Researcher: The target is a ribonuclease P protein component from Cytophagales: MFNFPVSERLKSKKIIKQLFSKGKDEFVFPLKVKFILHQTPSSVPPQVLFTVPKRNFKHAVDRNAIKRLLKEAYRLNKHLLKDKAGNYKIATIGFVYIAKEKLPFERIQRKTILIFERFNEKTS

The starting antibody Fv is: VH: QVQLQQSGTELVMPGASVKMSCKASGYIFRFRAMHWVKQRPGQGLEWIGSIEPFDLYTSHNEKFKGKATLTVDESSSTAYMQLSSLTSEDSAVYFCSRGDNRGHGLDYWGQGTSVTVSS VL: DIVLTQSPAILSVSPGERVSFSCRASQNIDSNLHWYQQRTNESPRLIIKYASELESGIPSRFSGSGSGTDFTLSINSVESEDIADYYCQQTYKTQPTFGGGTKLELK

Computed backbone of the complex, before any changes:
Amino acid sequence: MFNFPVSERLKSKKIIKQLFSKGKDEFVFPLKVKFILHQTPSSVPPQVLFTVPKRNFKHAVDRNAIKRLLKEAYRLNKHLLKDKAGNYKIATIGFVYIAKEKLPFERIQRKTILIFERFNEKTS
Amino acid sequence: QVQLQQSGTELVMPGASVKMSCKASGYIFRFRAMHWVKQRPGQGLEWIGSIEPFDLYTSHNEKFKGKATLTVDESSSTAYMQLSSLTSEDSAVYFCSRGDNRGHGLDYWGQGTSVTVSS
Amino acid sequence: DIVLTQSPAILSVSPGERVSFSCRASQNIDSNLHWYQQRTNESPRLIIKYASELESGIPSRFSGSGSGTDFTLSINSVESEDIADYYCQQTYKTQPTFGGGTKLELK
């Protein structure tokens, strides 16, 4: 039901570069989200990446723990990005964790949902 | 245009409670936190707490836990603060202010509600 | 709690003078420091965010600088409309705090 297959993970360096240089921004603390839209809505799910800046978290164990929380919040809520016809407007999405401390999953999930609802409001 | 319209002056007795309102317009109420700030006459600003209308998450300055209760009515885009067990220390102007989603400061402010606790 | 200490408590200046307001944090807050202006009988108004970003609609004579623990608000040529109380605020922690304020007055 709430799967998040490896095929949805963004790995292309070229596309990642485009996302951060040309992607649209949405901010809801502790998250900065960048995304690129399809030209027309598509049944293809978004390609997604998660970033936890080394400058804010020196230890890899902490960065990986936060990434797991970001991935889980996305996995449980990515259905909010699909319209009634089963199509997605977002082609590529990137999450950047901008807080300087680890926050509880519940707060991260609530802010993920809020970002998606704000996105849906802007594009309806 | 973003506007925060606060309820009027309150003159109350010690030990009573008061509930003041902050009506928001010009933005999507659900998407921004509402903050409350206290200012005693001739004194500085003191953060009371905030409420996120999206999910009703609240946060309080430790000094105001049990004193201030924050609520919202999304259908009317209105935030409320109730102060309980009033003393002369609670005589102040109380501001509502809209928080920035990025964790920045308070970008729009209401006109303030004056509360006077009289003997 | 993060304590913000503003100094001096009162600044007395003549029109056209340059003035600087100090805010010192009890610990490193990076650039998570914002400045507010409050004229008599008015609500506070955000003027500087993130230590140095001028808020829209605020005159360019206002500027902010600093990071870490020491922050400065400057007005390069004071005008009569700038007479107000000025407050700093940190948002580094989830419980924000304000400084005690500095009053700007005319000589």

What is the site like?

Modeller: It is a largely basic helical face, where R107, R110, K111 and R118 surround hydrophobic I113 and L114, with acidic E117 and E121 alongside. F27, F29 and K100 lie nearby. Target residues are unprefixed, H: and L: mark the antibody's heavy and light chains, and numbering is sequential along each chain. All structures and changes in binding are computed, not measured.

Researcher: Rate H:F31E with H:N101L as positive, negative or null for affinity.

Modeller: Strongly negative, by prediction. In CDR-H1, H:F31 rests against L114, E117, R118 and E121, while H:N101 in CDR-H3 makes a backbone hydrogen bond with F29. The mutant cannot be placed reliably. Trading a ring for a carboxylate beside two glutamates may be costly.

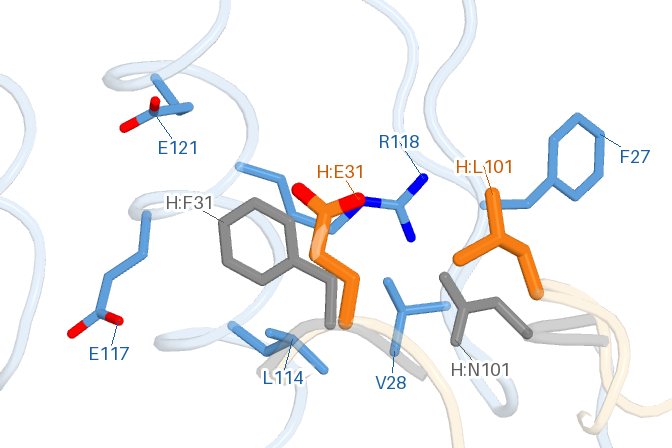
H:F31E and H:N101L overlaid on the parent's pose near F27, L114 and R118, with old side chains gray, new ones orange and target residues blue. Only one of the repeated predictions is pictured each time, with dashes for its possible hydrogen bonds; the text goes by what most predictions agree on, which may be fewer bonds.

Researcher: Up, down or flat for H:F31I, H:F54T, H:Y57R and H:G103S?

Modeller: Predicted binding goes far down, with no dependable pose. In CDR-H2, H:F54 covers I113, L114 and E117, and H:Y57 lies against R107 and R110. Threonine offers less hydrophobic surface, and arginine would bring like charges together.

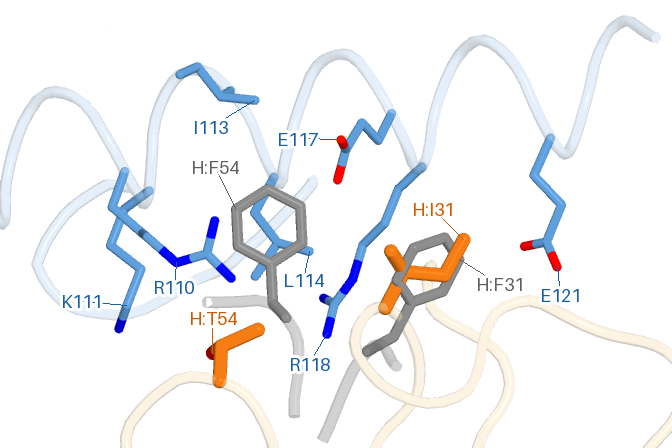
H:F31I and H:F54T near I113, L114 and E117.

Researcher: Where does H:F31A with H:F54W land relative to the parent sequence?

Modeller: Far below it in the predictions, without a settled pose. Both original rings contact L114. Alanine probably leaves a gap, and tryptophan may not fit the neighbouring space.

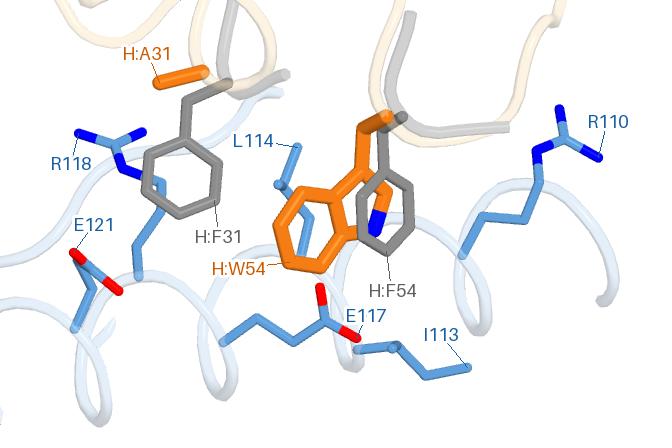
H:F31A and H:F54W overlaid on the parent's pose near I113, L114 and R118.

Researcher: Should I prioritize H:F31D, H:N101W, H:R102I and L:T94N?

Modeller: No, expected binding falls steeply and the pose is uncertain. H:R102 normally leans on F27, while L:T94 only brushes E101 and R107. Again an acid replaces the H:F31 ring, though any of these swaps could contribute.

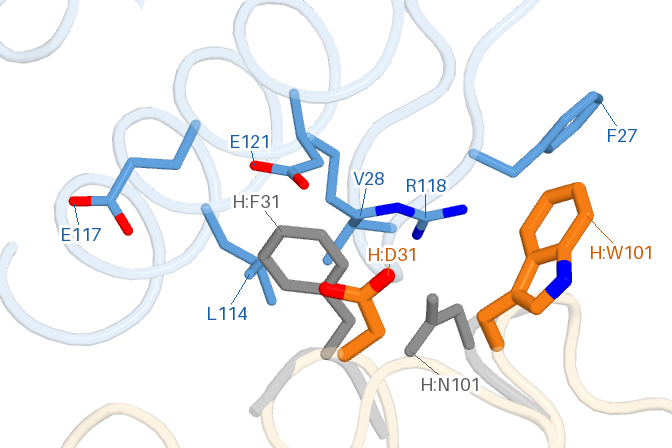
H:F31D and H:N101W overlaid on the parent's pose near F27, L114 and R118.

Researcher: How is the thermodynamic favourability of binding affected by H:F31W, H:R32Y, H:N101D and L:N32D?

Modeller: It goes up in the model, making this the parent sequence. H:W31 keeps a ring against L114, R118 and E121. L:D32 in CDR-L1 turns a glancing contact with K100 into a salt bridge. H:Y32 and H:D101 graze R118, the latter without the earlier F29 hydrogen bond. Elsewhere, H:E52 gains a salt bridge to R107, and H:F54 shifts from E117 to R110. A less positive binder plausibly suits this basic site, but no swap is isolated.

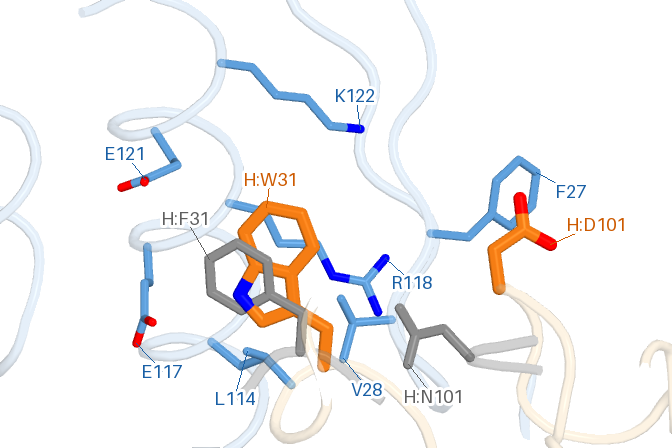
H:F31W and H:N101D near F27, L114, R118 and E121.

Researcher: How would you rate H:Y57L with L:D30S?

Modeller: Most likely very negative for affinity, with no trustworthy pose. Leucine lacks the flat face that H:Y57 presents to R107, and serine cannot keep the salt bridge from L:D30 to K100. Either loss could matter.

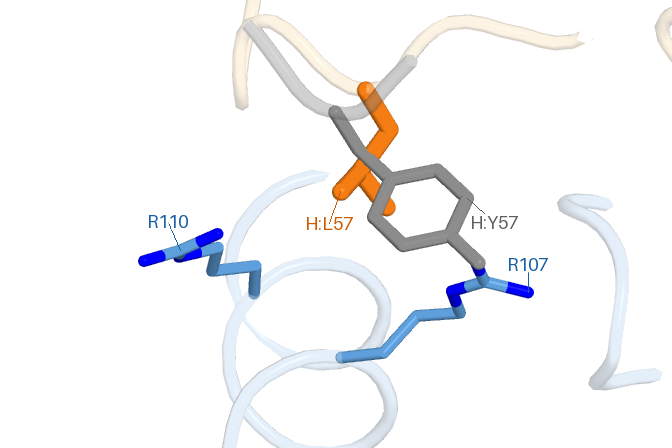
H:Y57L near R107 and R110.

Researcher: Does L:T94S with L:Q95L send binding up, down or flat?

Modeller: Up, as computed, so both CDR-L3 swaps join the parent sequence. L:S94 brushes E101 just as threonine does, and L:95 has no lasting target contact either way. The contacts don't explain the gain.

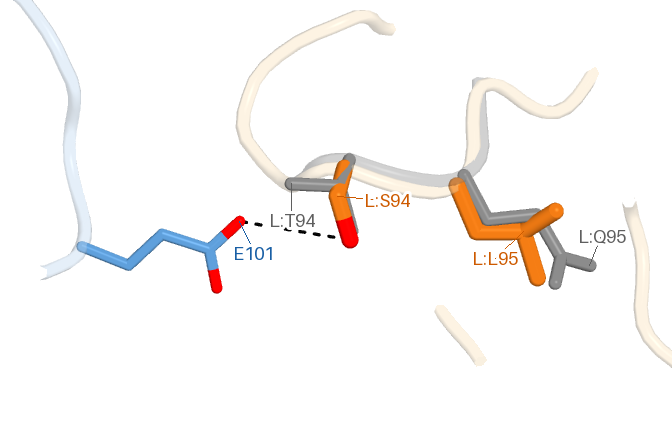
L:T94S and L:Q95L near E101.

Researcher: Against the parent sequence, where do H:F54W, H:D55L, H:Y57F and L:D32E land?

Modeller: Far below it in predicted binding, and the placement is unreliable. H:D55 forms a salt bridge with R107 and lies against R110. Leucine removes that charge pairing, while the rings on either side and the acid facing K100 also change.

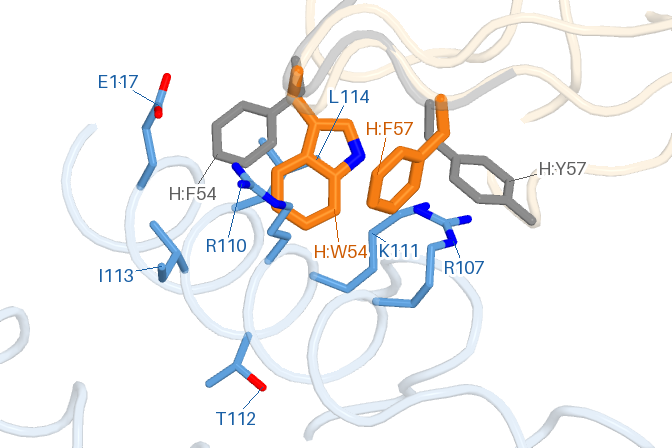
H:F54W and H:Y57F overlaid on the parent's pose near R107, R110 and L114.

Researcher: Is a mutant with H:R30K, H:W31F, H:Y57R and H:G103F a priority?

Modeller: No, modelled binding drops sharply and no clear pose emerges. H:R30 pairs with E117, which lysine might manage too. More suspect are an arginine facing R107 and a bulky ring replacing H:G103, which skims F29.

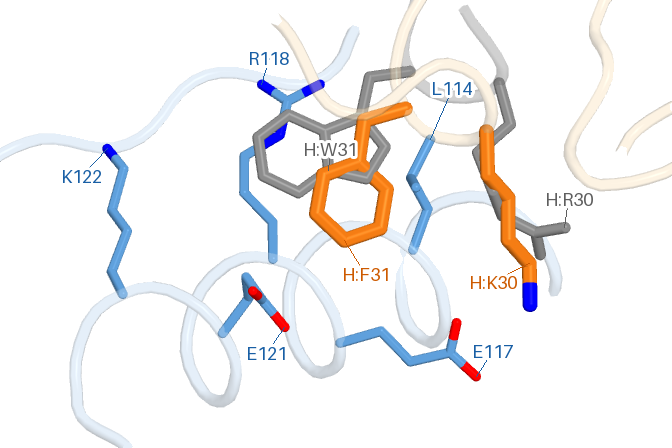
H:W31F and H:R30K near E117, R118 and E121.

Researcher: What happens to the favourability of binding with H:W31F, H:Y32R, H:G103T and L:S31A?

Modeller: It is predicted to go down. H:F31 contacts L114 and E117 as well as the tryptophan's R118 and E121, and H:I28 reaches E121. However, H:R32 puts positive charge near R118, a plausible penalty. H:T103 loses the light touch on F29, and L:31 stays out of contact.

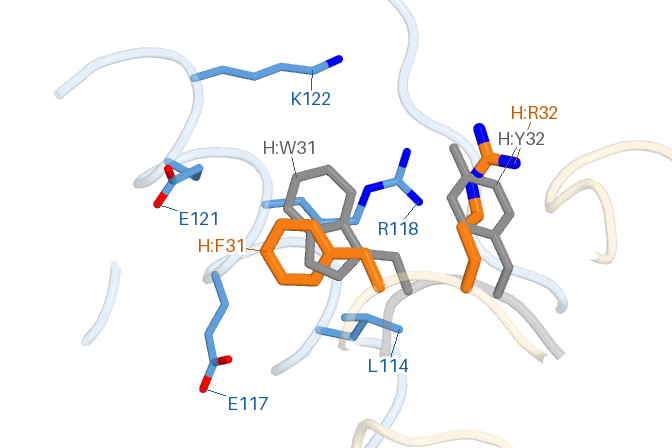
H:W31F and H:Y32R near L114, R118 and E121.

Researcher: Positive, negative or null for H:F54Y, H:D55Y, H:R102N and L:D30H?

Modeller: Heavily negative for predicted affinity, with the pose unresolved. The acids pairing with R107 and K100 disappear, a hydroxyl joins the ring beside I113 and L114, and a shorter side chain faces F27. Their effects can't be separated.

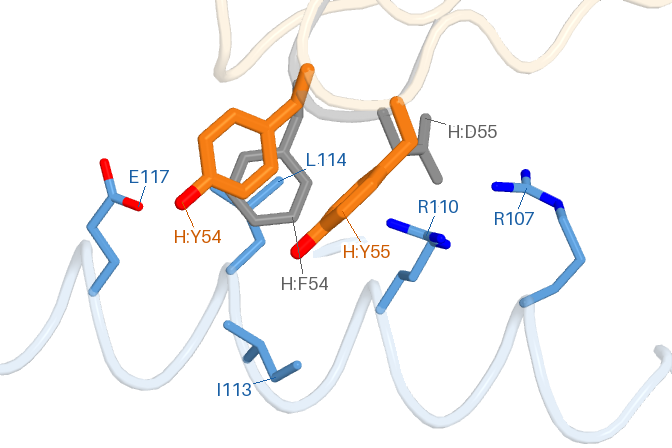
H:D55Y and H:F54Y overlaid on the parent's pose near R107, R110 and L114.

Researcher: Which way does binding move with H:R30F and H:G103S?

Modeller: Far down, by computation, with no convincing placement. Phenylalanine cannot form the salt bridge to E117, and serine may restrict a CDR-H3 backbone that benefits from glycine beside F29.

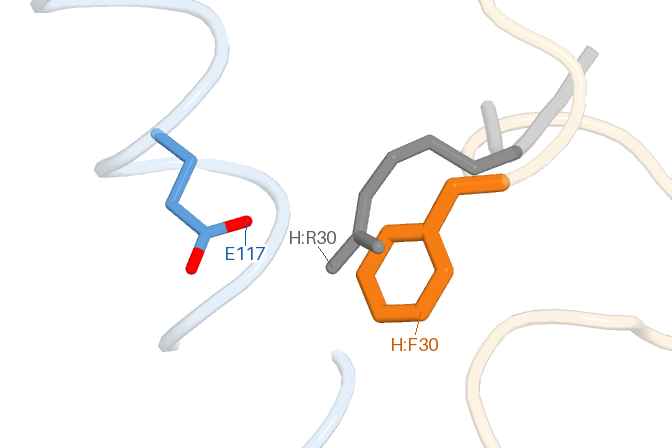
H:R30F near E117.

Researcher: Where does H:W31F, H:D101N, L:S94T and L:L95Q sit relative to the parent sequence?

Modeller: Below it, the predictions say. In the current parent, H:D101 has a backbone hydrogen bond with F29 and a salt bridge with R118, and asparagine keeps neither. H:F31 adds contacts, including a backbone hydrogen bond to R118, and H:F54 regains E117. Those apparently don't offset the lost charge pairing or the CDR-L3 reversions.

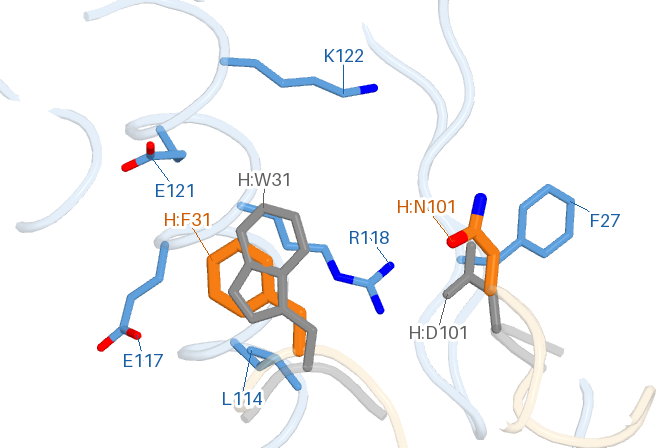
H:W31F and H:D101N near F27, R118 and E121.

Researcher: Should L:D32E with L:Y92H be high on my list?

Modeller: No, expected binding falls. L:H92 lies against K100 as the tyrosine does, and H:W31 picks up L114, but L:E32 only grazes K100. The lost salt bridge suggests that the acid's length matters along with its charge.

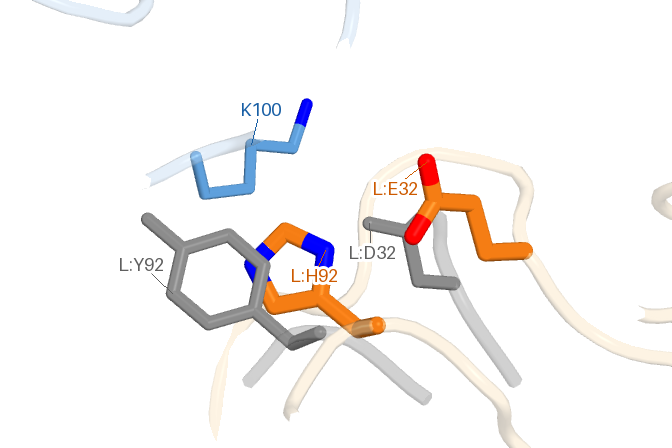
L:Y92H and L:D32E near K100.

Researcher: How do H:Y32Q, H:L56G, H:G105A and L:P96L affect the favourability of binding?

Modeller: It rises in the prediction, and this becomes the parent sequence. None of these positions holds a target contact before or after, although H:R30 now nestles against E117 besides pairing with its charge. An indirect effect on loop shape is possible, but the cause is unclear.

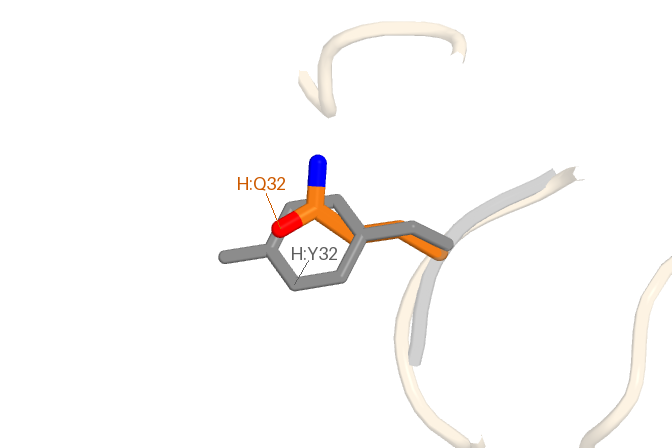
H:Y32Q, with no target residue close enough to draw.

Researcher: What rating do H:R30S, H:F54W, H:Y57E and L:Y92F get?

Modeller: Most likely strongly negative for affinity, without a credible pose. Serine gives up the E117 salt bridge, and tryptophan may crowd I113 and L114. Glutamate could attract R107 but sacrifices the ring lying against it, while L:92 loses its hydroxyl near K100.

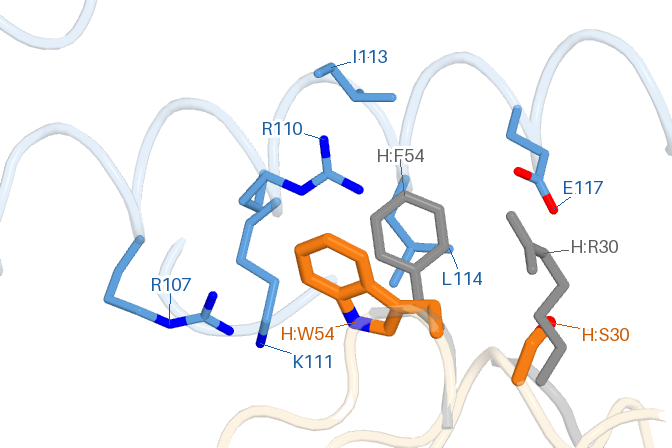
H:F54W and H:R30S overlaid on the parent's pose near R110, L114 and E117.

Researcher: Up, down or flat with H:W31Y, H:G56L, L:I29V and L:S31D?

Modeller: Predicted binding goes far down. H:W31 spans R118, E121 and K122, whereas tyrosine contacts L114 and R118, and H:R30 loses its close fit against E117. The other positions remain out of contact. The smaller ring may cover the helix less well, though restoring H:L56 could also contribute.

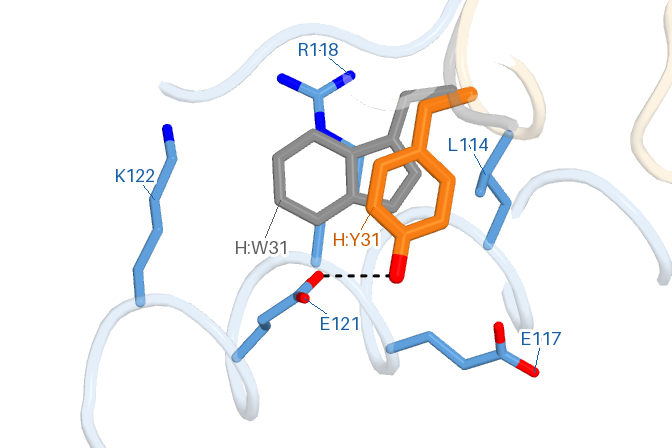
H:W31Y near L114, R118, E121 and K122.

Researcher: Which design is best overall?

Modeller: The one carrying H:F31W, H:R32Q, H:L56G, H:N101D, H:G105A, L:N32D, L:T94S, L:Q95L and L:P96L. It is predicted to bind far better than the start, with a confidently modelled interface: VH: QVQLQQSGTELVMPGASVKMSCKASGYIFRWQAMHWVKQRPGQGLEWIGSIEPFDGYTSHNEKFKGKATLTVDESSSTAYMQLSSLTSEDSAVYFCSRGDDRGHALDYWGQGTSVTVSS VL: DIVLTQSPAILSVSPGERVSFSCRASQNIDSDLHWYQQRTNESPRLIIKYASELESGIPSRFSGSGSGTDFTLSINSVESEDIADYYCQQTYKSLLTFGGGTKLELK

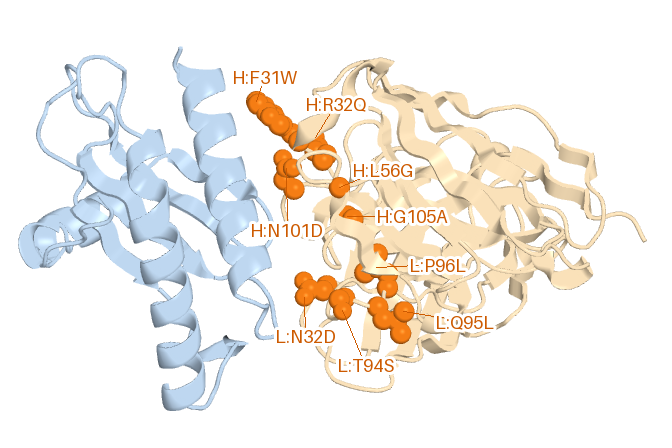
The final complex, with the target pale blue, the binder pale orange and side chains that differ from the start as orange spheres.

Researcher: What does this target want from a binder?

Modeller: The predictions favour aromatic rings on the helix, surrounded by complementary charges. The rings are H:W31 against R118, E121 and K122, H:F54 against R110, I113 and L114, and H:Y57 against R107. Acids meet the basic residues: H:E52 pairs with R107 and K111, H:D55 with R107 and R110, and H:D101 with R118, while its backbone bonds to F29. K100 takes L:D30 and L:D32, with L:Y92 alongside. Arginine suits H:30, opposite E117, and H:102, against F27.

The predictions disfavour small or acidic residues at H:31, arginine at H:32 or H:57, replacing H:F54 or H:G103, and removing or lengthening the acids facing K100. Since every swap comes in a group, these preferences for individual positions remain inferences.